# Side-chain swaps in a minibinder against RecX

The target was regulatory protein RecX from Marinilabiliaceae, possibly a single domain of it: MTFEQALLKASHICARQEKCIFDIQKKLNDWQVEPNIAQRVIDQLIKEKFIDEERYIRFYVKDKFLFNRWGKIKIRWQLKAKQISGKQVDTALEQINMGEYRQALAQLLIQKKRSIKNDDPFKTKASLIRYASSRGFEPPLIYQILDNEVMSDNK

The starting minibinder was: MSIEEIRELLARFKDRPGLKRMKTELITILADLWAYDEKTGSSDEELVDAINIVMNMLDVVEEKLQ

In silico complex, binder last:
């Protein structure tokens, strides 16, 4: 595959969906593009703004929180798997509205609680903590939301 | 497994190249576990426990690399 063929094909992918360098590098590897040509394609895509990793991070954080209901810890690790880390990620995660974040966690836990078939409140609480942690929510926040909004029943 | 138990298990691992390799491998494992979890739903507690353990291991490995 020539530089022009690879550039055209990769640019079409970027035009349809936001992509980071890692995503496009994987495509070029899958297409068996020669490494020097692959680097030139990526450099050109950045120059032409088909790839902009700050833009990608902002989109990714918003999308994964709003539509996939991921906690910040999961978003951070998923970005690290794409070789994306550092202050840009921290800044984007800090832009998530804390009220919306708390509300999302509460709803996730309420919905999960309804699927648990155990009458033991202690076991139910432990299961909910493990579940929310595995979705990347911070344990201190999980404890607070559980105590105040999910397990808080009047007798 | 608690993060403190993982700190004790990894206390001997001071080889920085080995820790960096371990971090890369754990990140891949975590991404694969999350992908599998999304396919199978939320009721598999063994999978949830595995995800949490790998995240705790990554926290410890990152601490040691700082």
């Amino acid at each position: 595959m020539t530089f022009e063929q690879a550039l055209l094909k990769a640019s079409h992918i970027c035009a349809r969906q936001e992509k980071c360098i890692f995503d496009i590098q994987k495509k070029l590897n899958d297409w068996q593009v020669e490494p020097n040509i692959a680097q030139r394609v990526i450099d050109q895509l950045i120059k032409e703004k088909f790839i902009d990793e700050e833009r990608y991070i902002r989109f990714y954080v918003k999308d994964k929180f709003l539509f996939n209901r991921w906690g910040k810890i999961k978003i951070r690790w998923q970005l690290k798997a794409k070789q994306i880390s550092g202050k840009q990620v921290d800044t984007a995660l800090e832009q998530i509205n804390m009220g919306e974040y708390r509300q999302a966690l509460a709803q996730l836990l309420i919905q999960k609680k309804r699927s648990i078939k155990n009458d033991d409140p202690f076991k139910t609480k432990a299961s909910l903590i493990r579940y929310a942690s595995s979705r990347g929510f911070e344990p201190p926040l999980i404890y607070q939301i559980l105590d105040n909004e999910v397990m808080s029943d009047n007798k | 497994m608690s993060i403190e138990e993982i700190r004790e298990l990894l206390a001997r691992f001071k080889d920085r190249p080995g820790l960096k390799r371990m971090k890369t491998e754990l990140i891949t494992i975590l991404a694969d576990l999350w992908a599998y979890d999304e396919k199978t739903g939320s009721s598999d507690e063994e999978l949830v426990d595995a995800i949490n353990i790998v995240m705790n291991m990554l926290d410890v490995v990152e601490e040691k690399l700082q």

All structures and binding outcomes here were computed, and none was measured.

## Around target W70, W77 and R130

The first variant swapped L to R at binder position 30, E to L at 38, L to Y at 58 and D to S at 59. The predicted outcome was a large loss of binding against the baseline, the best design so far. Binder L30 and L58 had rested against target W77, while E38 had hydrogen-bonded to target W70 and formed a salt bridge with target K74. Leucine can make neither polar interaction, though with no reliable pose for the variant, the cause stayed uncertain.

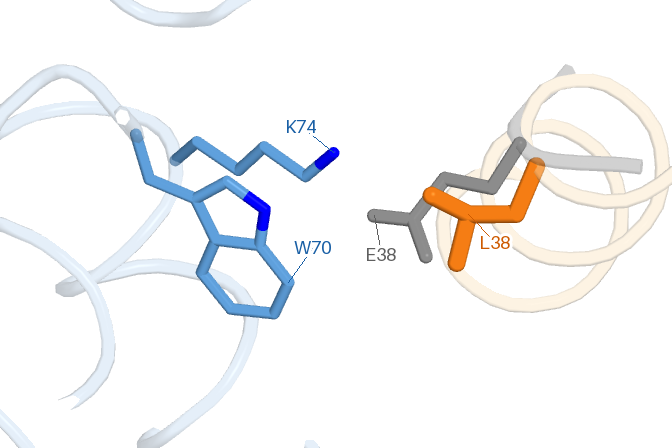
E to L at 38, overlaid on the baseline pose, with the old side chain gray, the new one orange, and target W70 and K74 blue. In every panel, a dashed line is a polar contact in that particular model; the description keeps to bonds found in a majority of the models.

For N to A at 52 with E to R at 62, the model returned badly impaired binding. Binder N52 had hydrogen-bonded to the backbone of target R130 and S134, and E62 had paired with target K80. No convincing complex emerged, plausibly because alanine lacks the amide and arginine repels lysine.

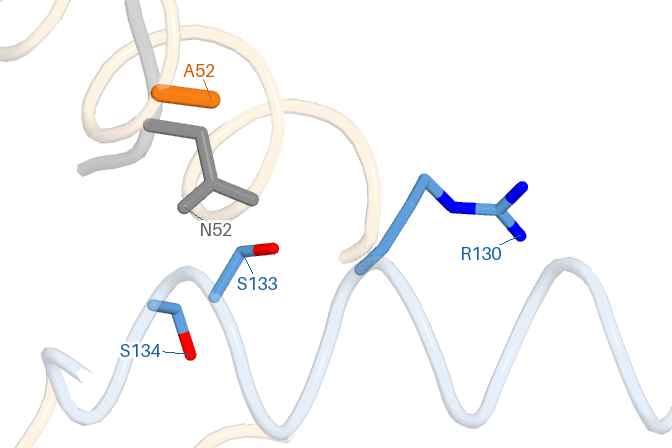
N to A at 52, with target R130, S133 and S134.

Against the baseline, L to M at 9, W to F at 34, E to D at 38 and M to I at 55 were predicted to be far worse. Binder W34 had lain against target K74, W77 and Q78 and hydrogen-bonded to the backbone of target S134. Phenylalanine is smaller and lacks the indole NH, which may help explain why the model could not place this variant.

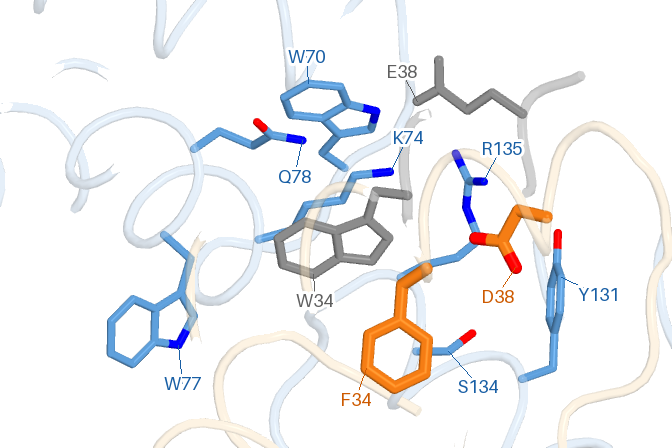
W to F at 34 and E to D at 38, overlaid beside target W70, K74, W77, Q78 and S134.

Given I to M at 27, L to D at 30, E to I at 45 and D to E at 49, the model expected greatly diminished binding. The pose was unresolved, but an acid had replaced a leucine touching target W77, and isoleucine could not reproduce the salt bridge from binder E45 to target R130.

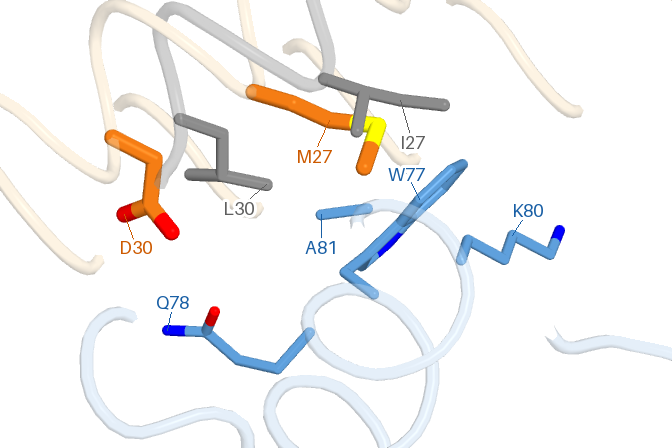
I to M at 27 and L to D at 30, overlaid beside target W77, Q78, K80 and A81.

The computed outcome of E to N at 38, S to Q at 43 and I to Y at 51 was a steep loss of binding. Asparagine removed the charge facing target K74, and tyrosine may have been too bulky where binder I51 had met target S134. There was no trustworthy pose to check either idea against.

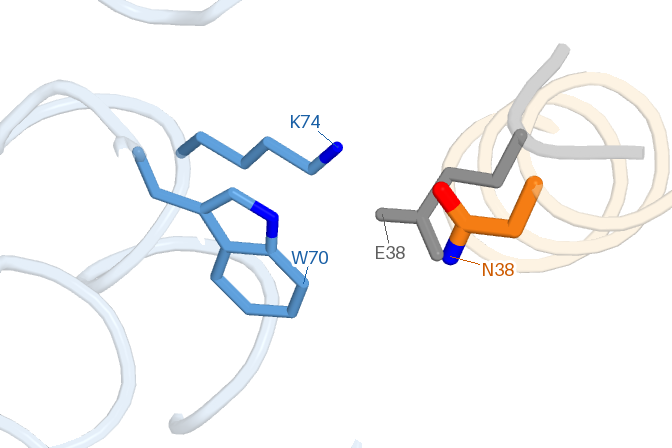
E to N at 38, overlaid beside target W70 and K74.

For E to Q at 45, V to L at 48, D to S at 49 and L to R at 58, the model reported severely impaired binding. Binder E45 and D49 had both formed salt bridges with target R130, and both became neutral, while a hydrophobic partner of target W77 became charged. Either change could have contributed to the lack of a settled pose.

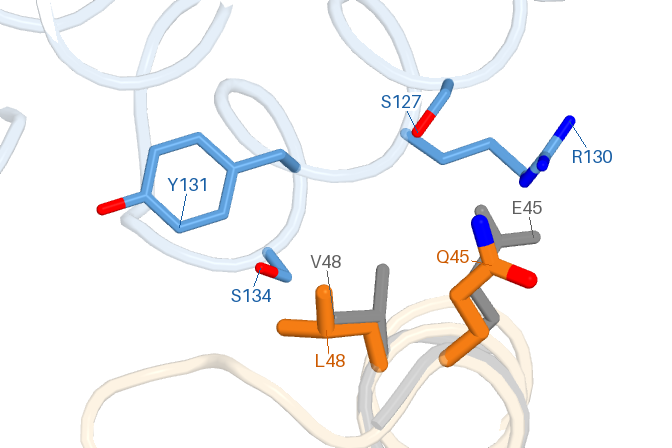
V to L at 48 and E to Q at 45, overlaid beside target S127, R130, Y131 and S134.

Relative to the baseline, L to F at 30, E to S at 45, L to I at 58 and E to D at 62 came out far worse in the prediction. Binder L30, L58 and E62 had all touched target W77, so even mild swaps may have spoiled the fit around its ring. Serine also removed a charge facing target R130. The new geometry was too uncertain to read.

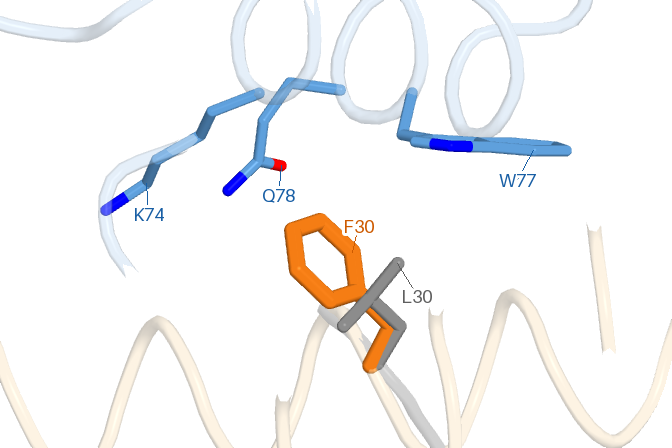
L to F at 30, overlaid beside target K74, W77 and Q78.

Given E to P at 38, D to M at 49, I to A at 51 and N to L at 52, much weaker binding was expected. The new side chains could not form the old salt bridges to target K74 and R130 or the hydrogen bonds to the target backbone. Proline may also have distorted helix 2, though no dependable complex was available to show it.

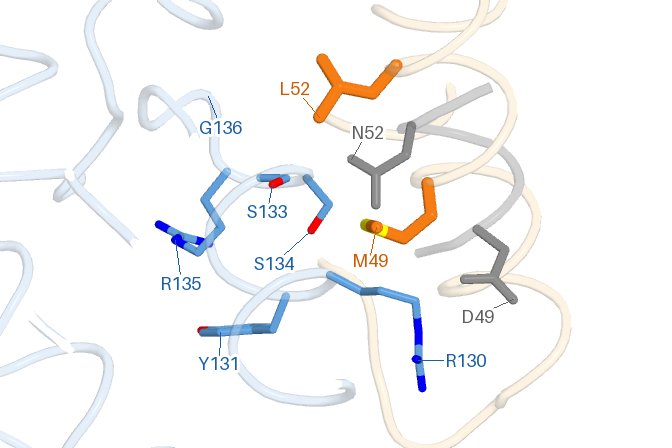
N to L at 52 and D to M at 49, overlaid beside target R130, Y131, S133 and S134.

## Around target K74 and Y131

The predicted outcome of E to D at 38, E to R at 45 and E to D at 62 was no real change in binding. Binder D38 formed salt bridges with target K74 and R135, but R45 sat near the like charge of target R130, and D62 lost the bridge to target K80. Elsewhere, binder S43 met target Y131 and binder N52 gained a hydrogen bond to target S133. Gains and losses perhaps cancelled, and the starting design remained the baseline.

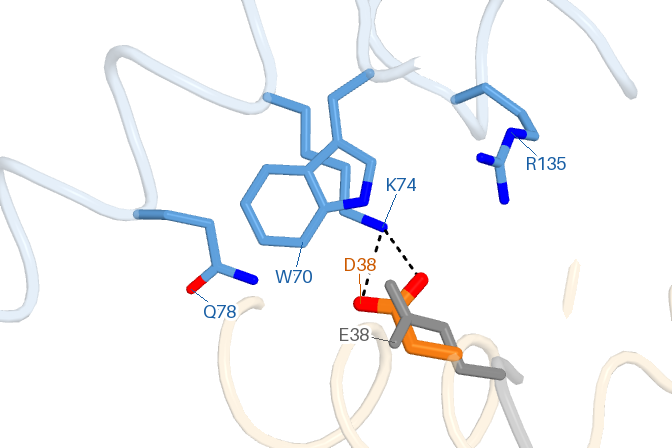
E to D at 38, with target W70, K74, Q78 and R135.

For I to T at 27, W to K at 34, S to D at 42 and E to M at 62, the model gave heavily impaired binding. It found no clear docking arrangement. Threonine and lysine probably offered target W77 a poorer nonpolar surface than binder I27 and W34 had.

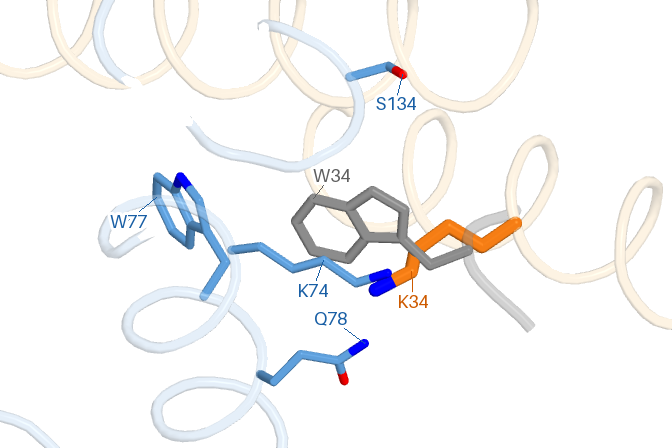
W to K at 34, overlaid beside target K74, W77, Q78 and S134.

Compared with the baseline, E to D at 38 plus V to I at 48 was predicted to bind better. Binder D38 kept the bridge to target K74 and still touched target W70, though without the hydrogen bond. Binder I48, one carbon larger than valine, reached target Y131 as well as R130 and S134. Fuller packing was a plausible reason, but neither swap was tested alone. Both entered the baseline.

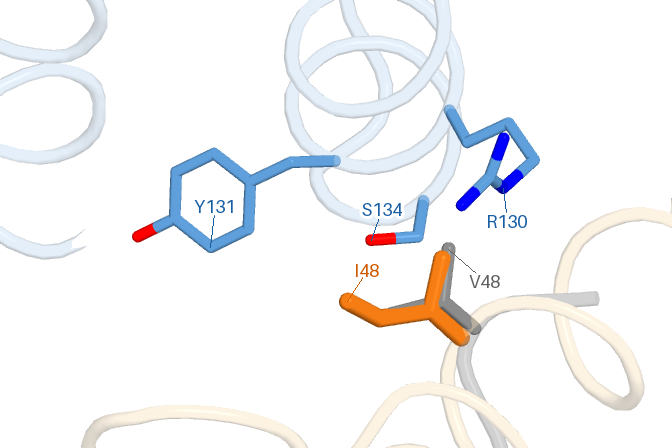
V to I at 48, with target R130, Y131 and S134.

Given I back to V at 48 and M to S at 55, the model expected sharply diminished binding. Valine lost the contact with target Y131, although binder S42 picked one up. Binder M55 had leaned on target S134, whereas serine only grazed target I73. Less nonpolar bulk at either position could have been responsible.

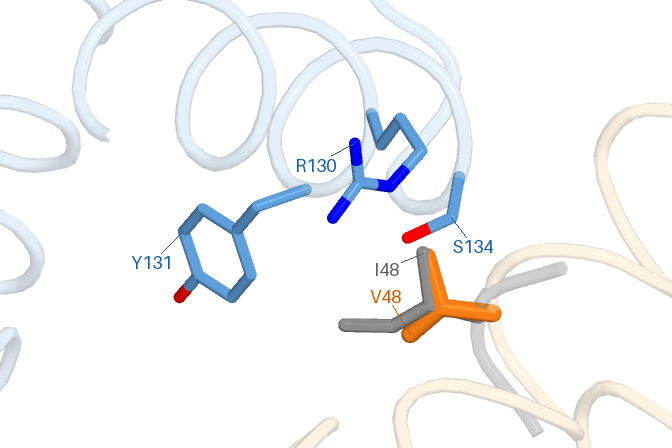
I to V at 48, with target R130, Y131 and S134.

## Around target K80, A81 and S133

The modelled outcome of I to K at 3, I to V at 27, S to H at 42 and N to F at 56 was a large loss of binding. Only binder I27 had made substantial contact, with target W77 and A81, and the variant had no credible pose. The contacts did not explain so big a drop.

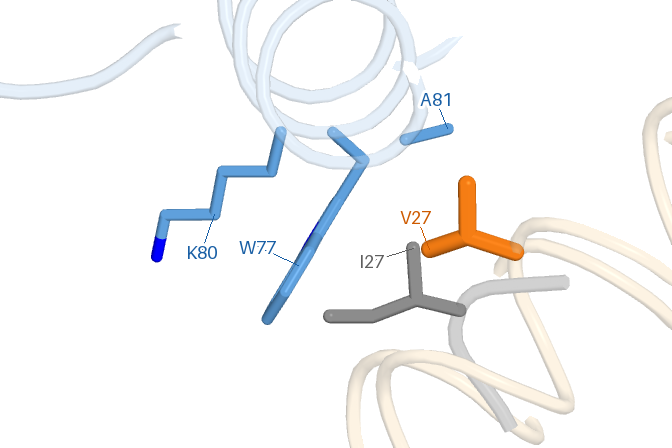
I to V at 27, overlaid beside target W77, K80 and A81.

For I to K at 27, I to T at 51 and N to E at 52, the prediction was greatly impaired binding. Two hydrophobic contact residues became polar, and a glutamate carboxylate cannot donate hydrogen bonds to the target backbone as asparagine can. These remained inferences, since the binder's placement was uncertain.

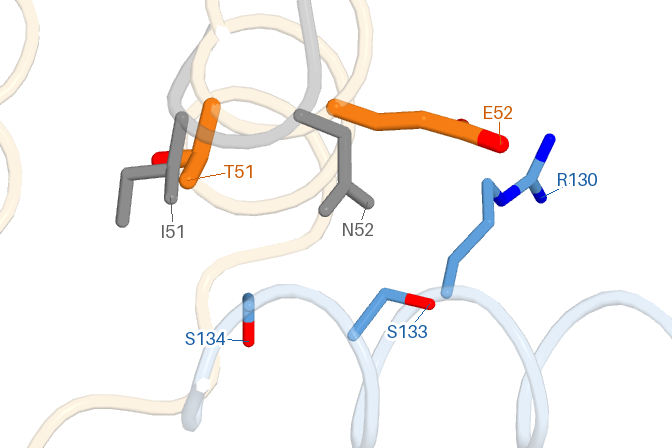
N to E at 52 and I to T at 51, with target R130, S133 and S134.

Set against the baseline, T to K at 24, I to V at 27, S to G at 42 and M to I at 55 gave better predicted binding. Binder V27 nestled against target W77, K80 and A81, while G42 and I55 only brushed the target and K24 made no lasting contact. Binder D37 gained a salt bridge to target R135 and binder N52 a hydrogen bond to target S133, although binder E62 lost its bridge to target K80.

A small shift in seating may have helped, and all four swaps were carried forward. Both V27 and I55 had appeared in losing variants, so a poor combination had not ruled out its individual members.

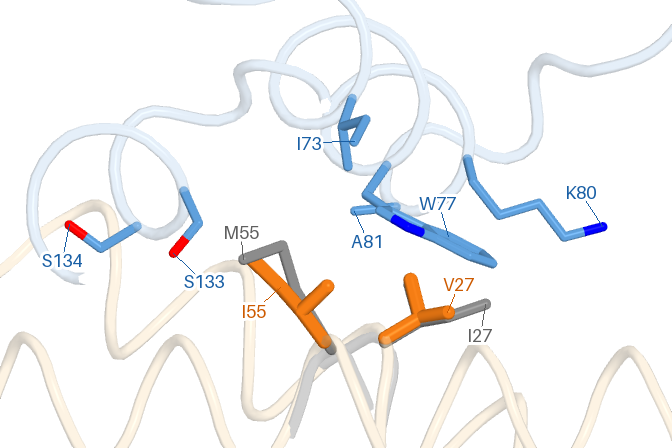
I to V at 27 and M to I at 55, with target I73, W77, K80, A81, S133 and S134.

Given P to A at 17, K to M at 23 and D to E at 59, the model expected improved binding. Binder K23 had touched target W77 but held a positive charge near target K80. Methionine only skimmed both and presumably relieved the repulsion. Binder positions 17 and 59 had no consistent target contact, though alanine and glutamate generally suit helices better than proline and aspartate. All three swaps joined the baseline.

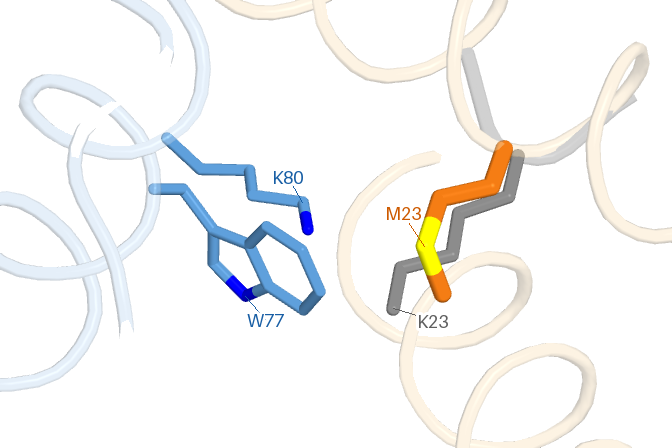
K to M at 23, with target W77 and K80.

The predicted outcome of E to K at 45, I to L at 51, N to D at 52 and L to I at 58 was a major loss of binding. Binder L51 and I58 kept their respective contacts with target S134 and W77. However, binder K45 lost the bridge to target R130, and binder D52 lost the asparagine's hydrogen bonds and hardly reached the target. Since arginine at 45 had been tolerated in another combination, position 52 was the likelier cause.

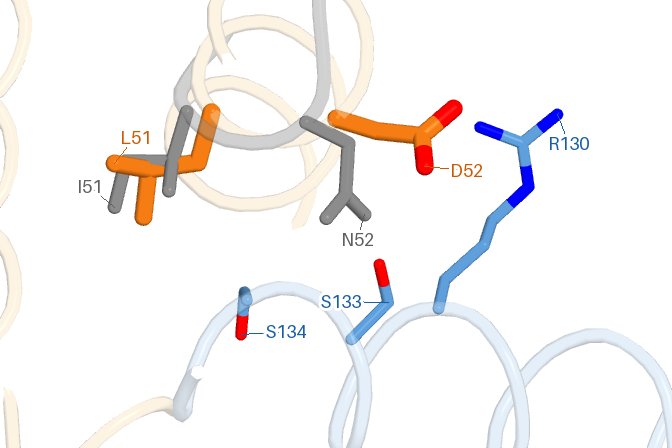
N to D at 52 and I to L at 51, with target R130, S133 and S134.

## The whole interface

The best design carried A17, M23, K24, V27, D38, G42, I48, I55 and E59. It had a confidently modelled interface and was predicted to bind far better than the start.

Its sequence was: MSIEEIRELLARFKDRAGLKRMMKELVTILADLWAYDDKTGGSDEELIDAINIVINMLEVVEEKLQ

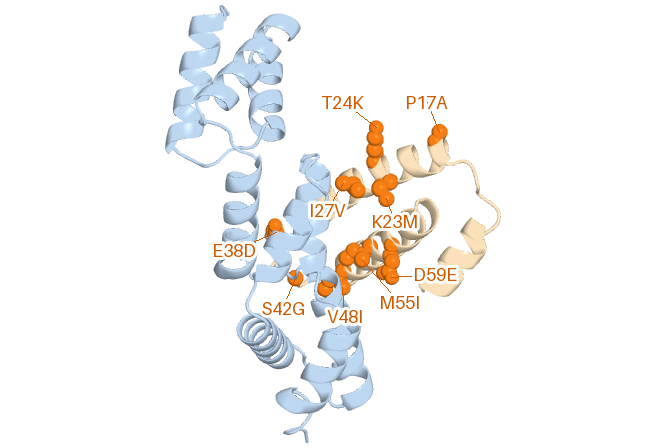
The final complex, with the target pale blue, the binder pale orange and side chains that differ from the start as orange spheres.

The predictions favored a hydrophobic surface around target W77, supplied by binder V27, L30, W34 and L58, and a neutral residue at binder position 23 near target K80. Binder I48 and I51 provided aliphatic packing against target S134, with I48 also reaching target Y131.

Among the polar contacts, the favored designs kept an acid at binder position 38 for target K74, and acids at 45 and 49 for target R130, although the one at 45 looked negotiable. They also kept binder W34 and N52 as hydrogen-bond partners for the target backbone.

Every variant that replaced binder L30, W34, D49, I51, N52 or L58, or removed the acid at 38, was predicted to bind far worse. Because the swaps always came in groups, none was shown to be harmful alone, but the predictions favored avoiding them.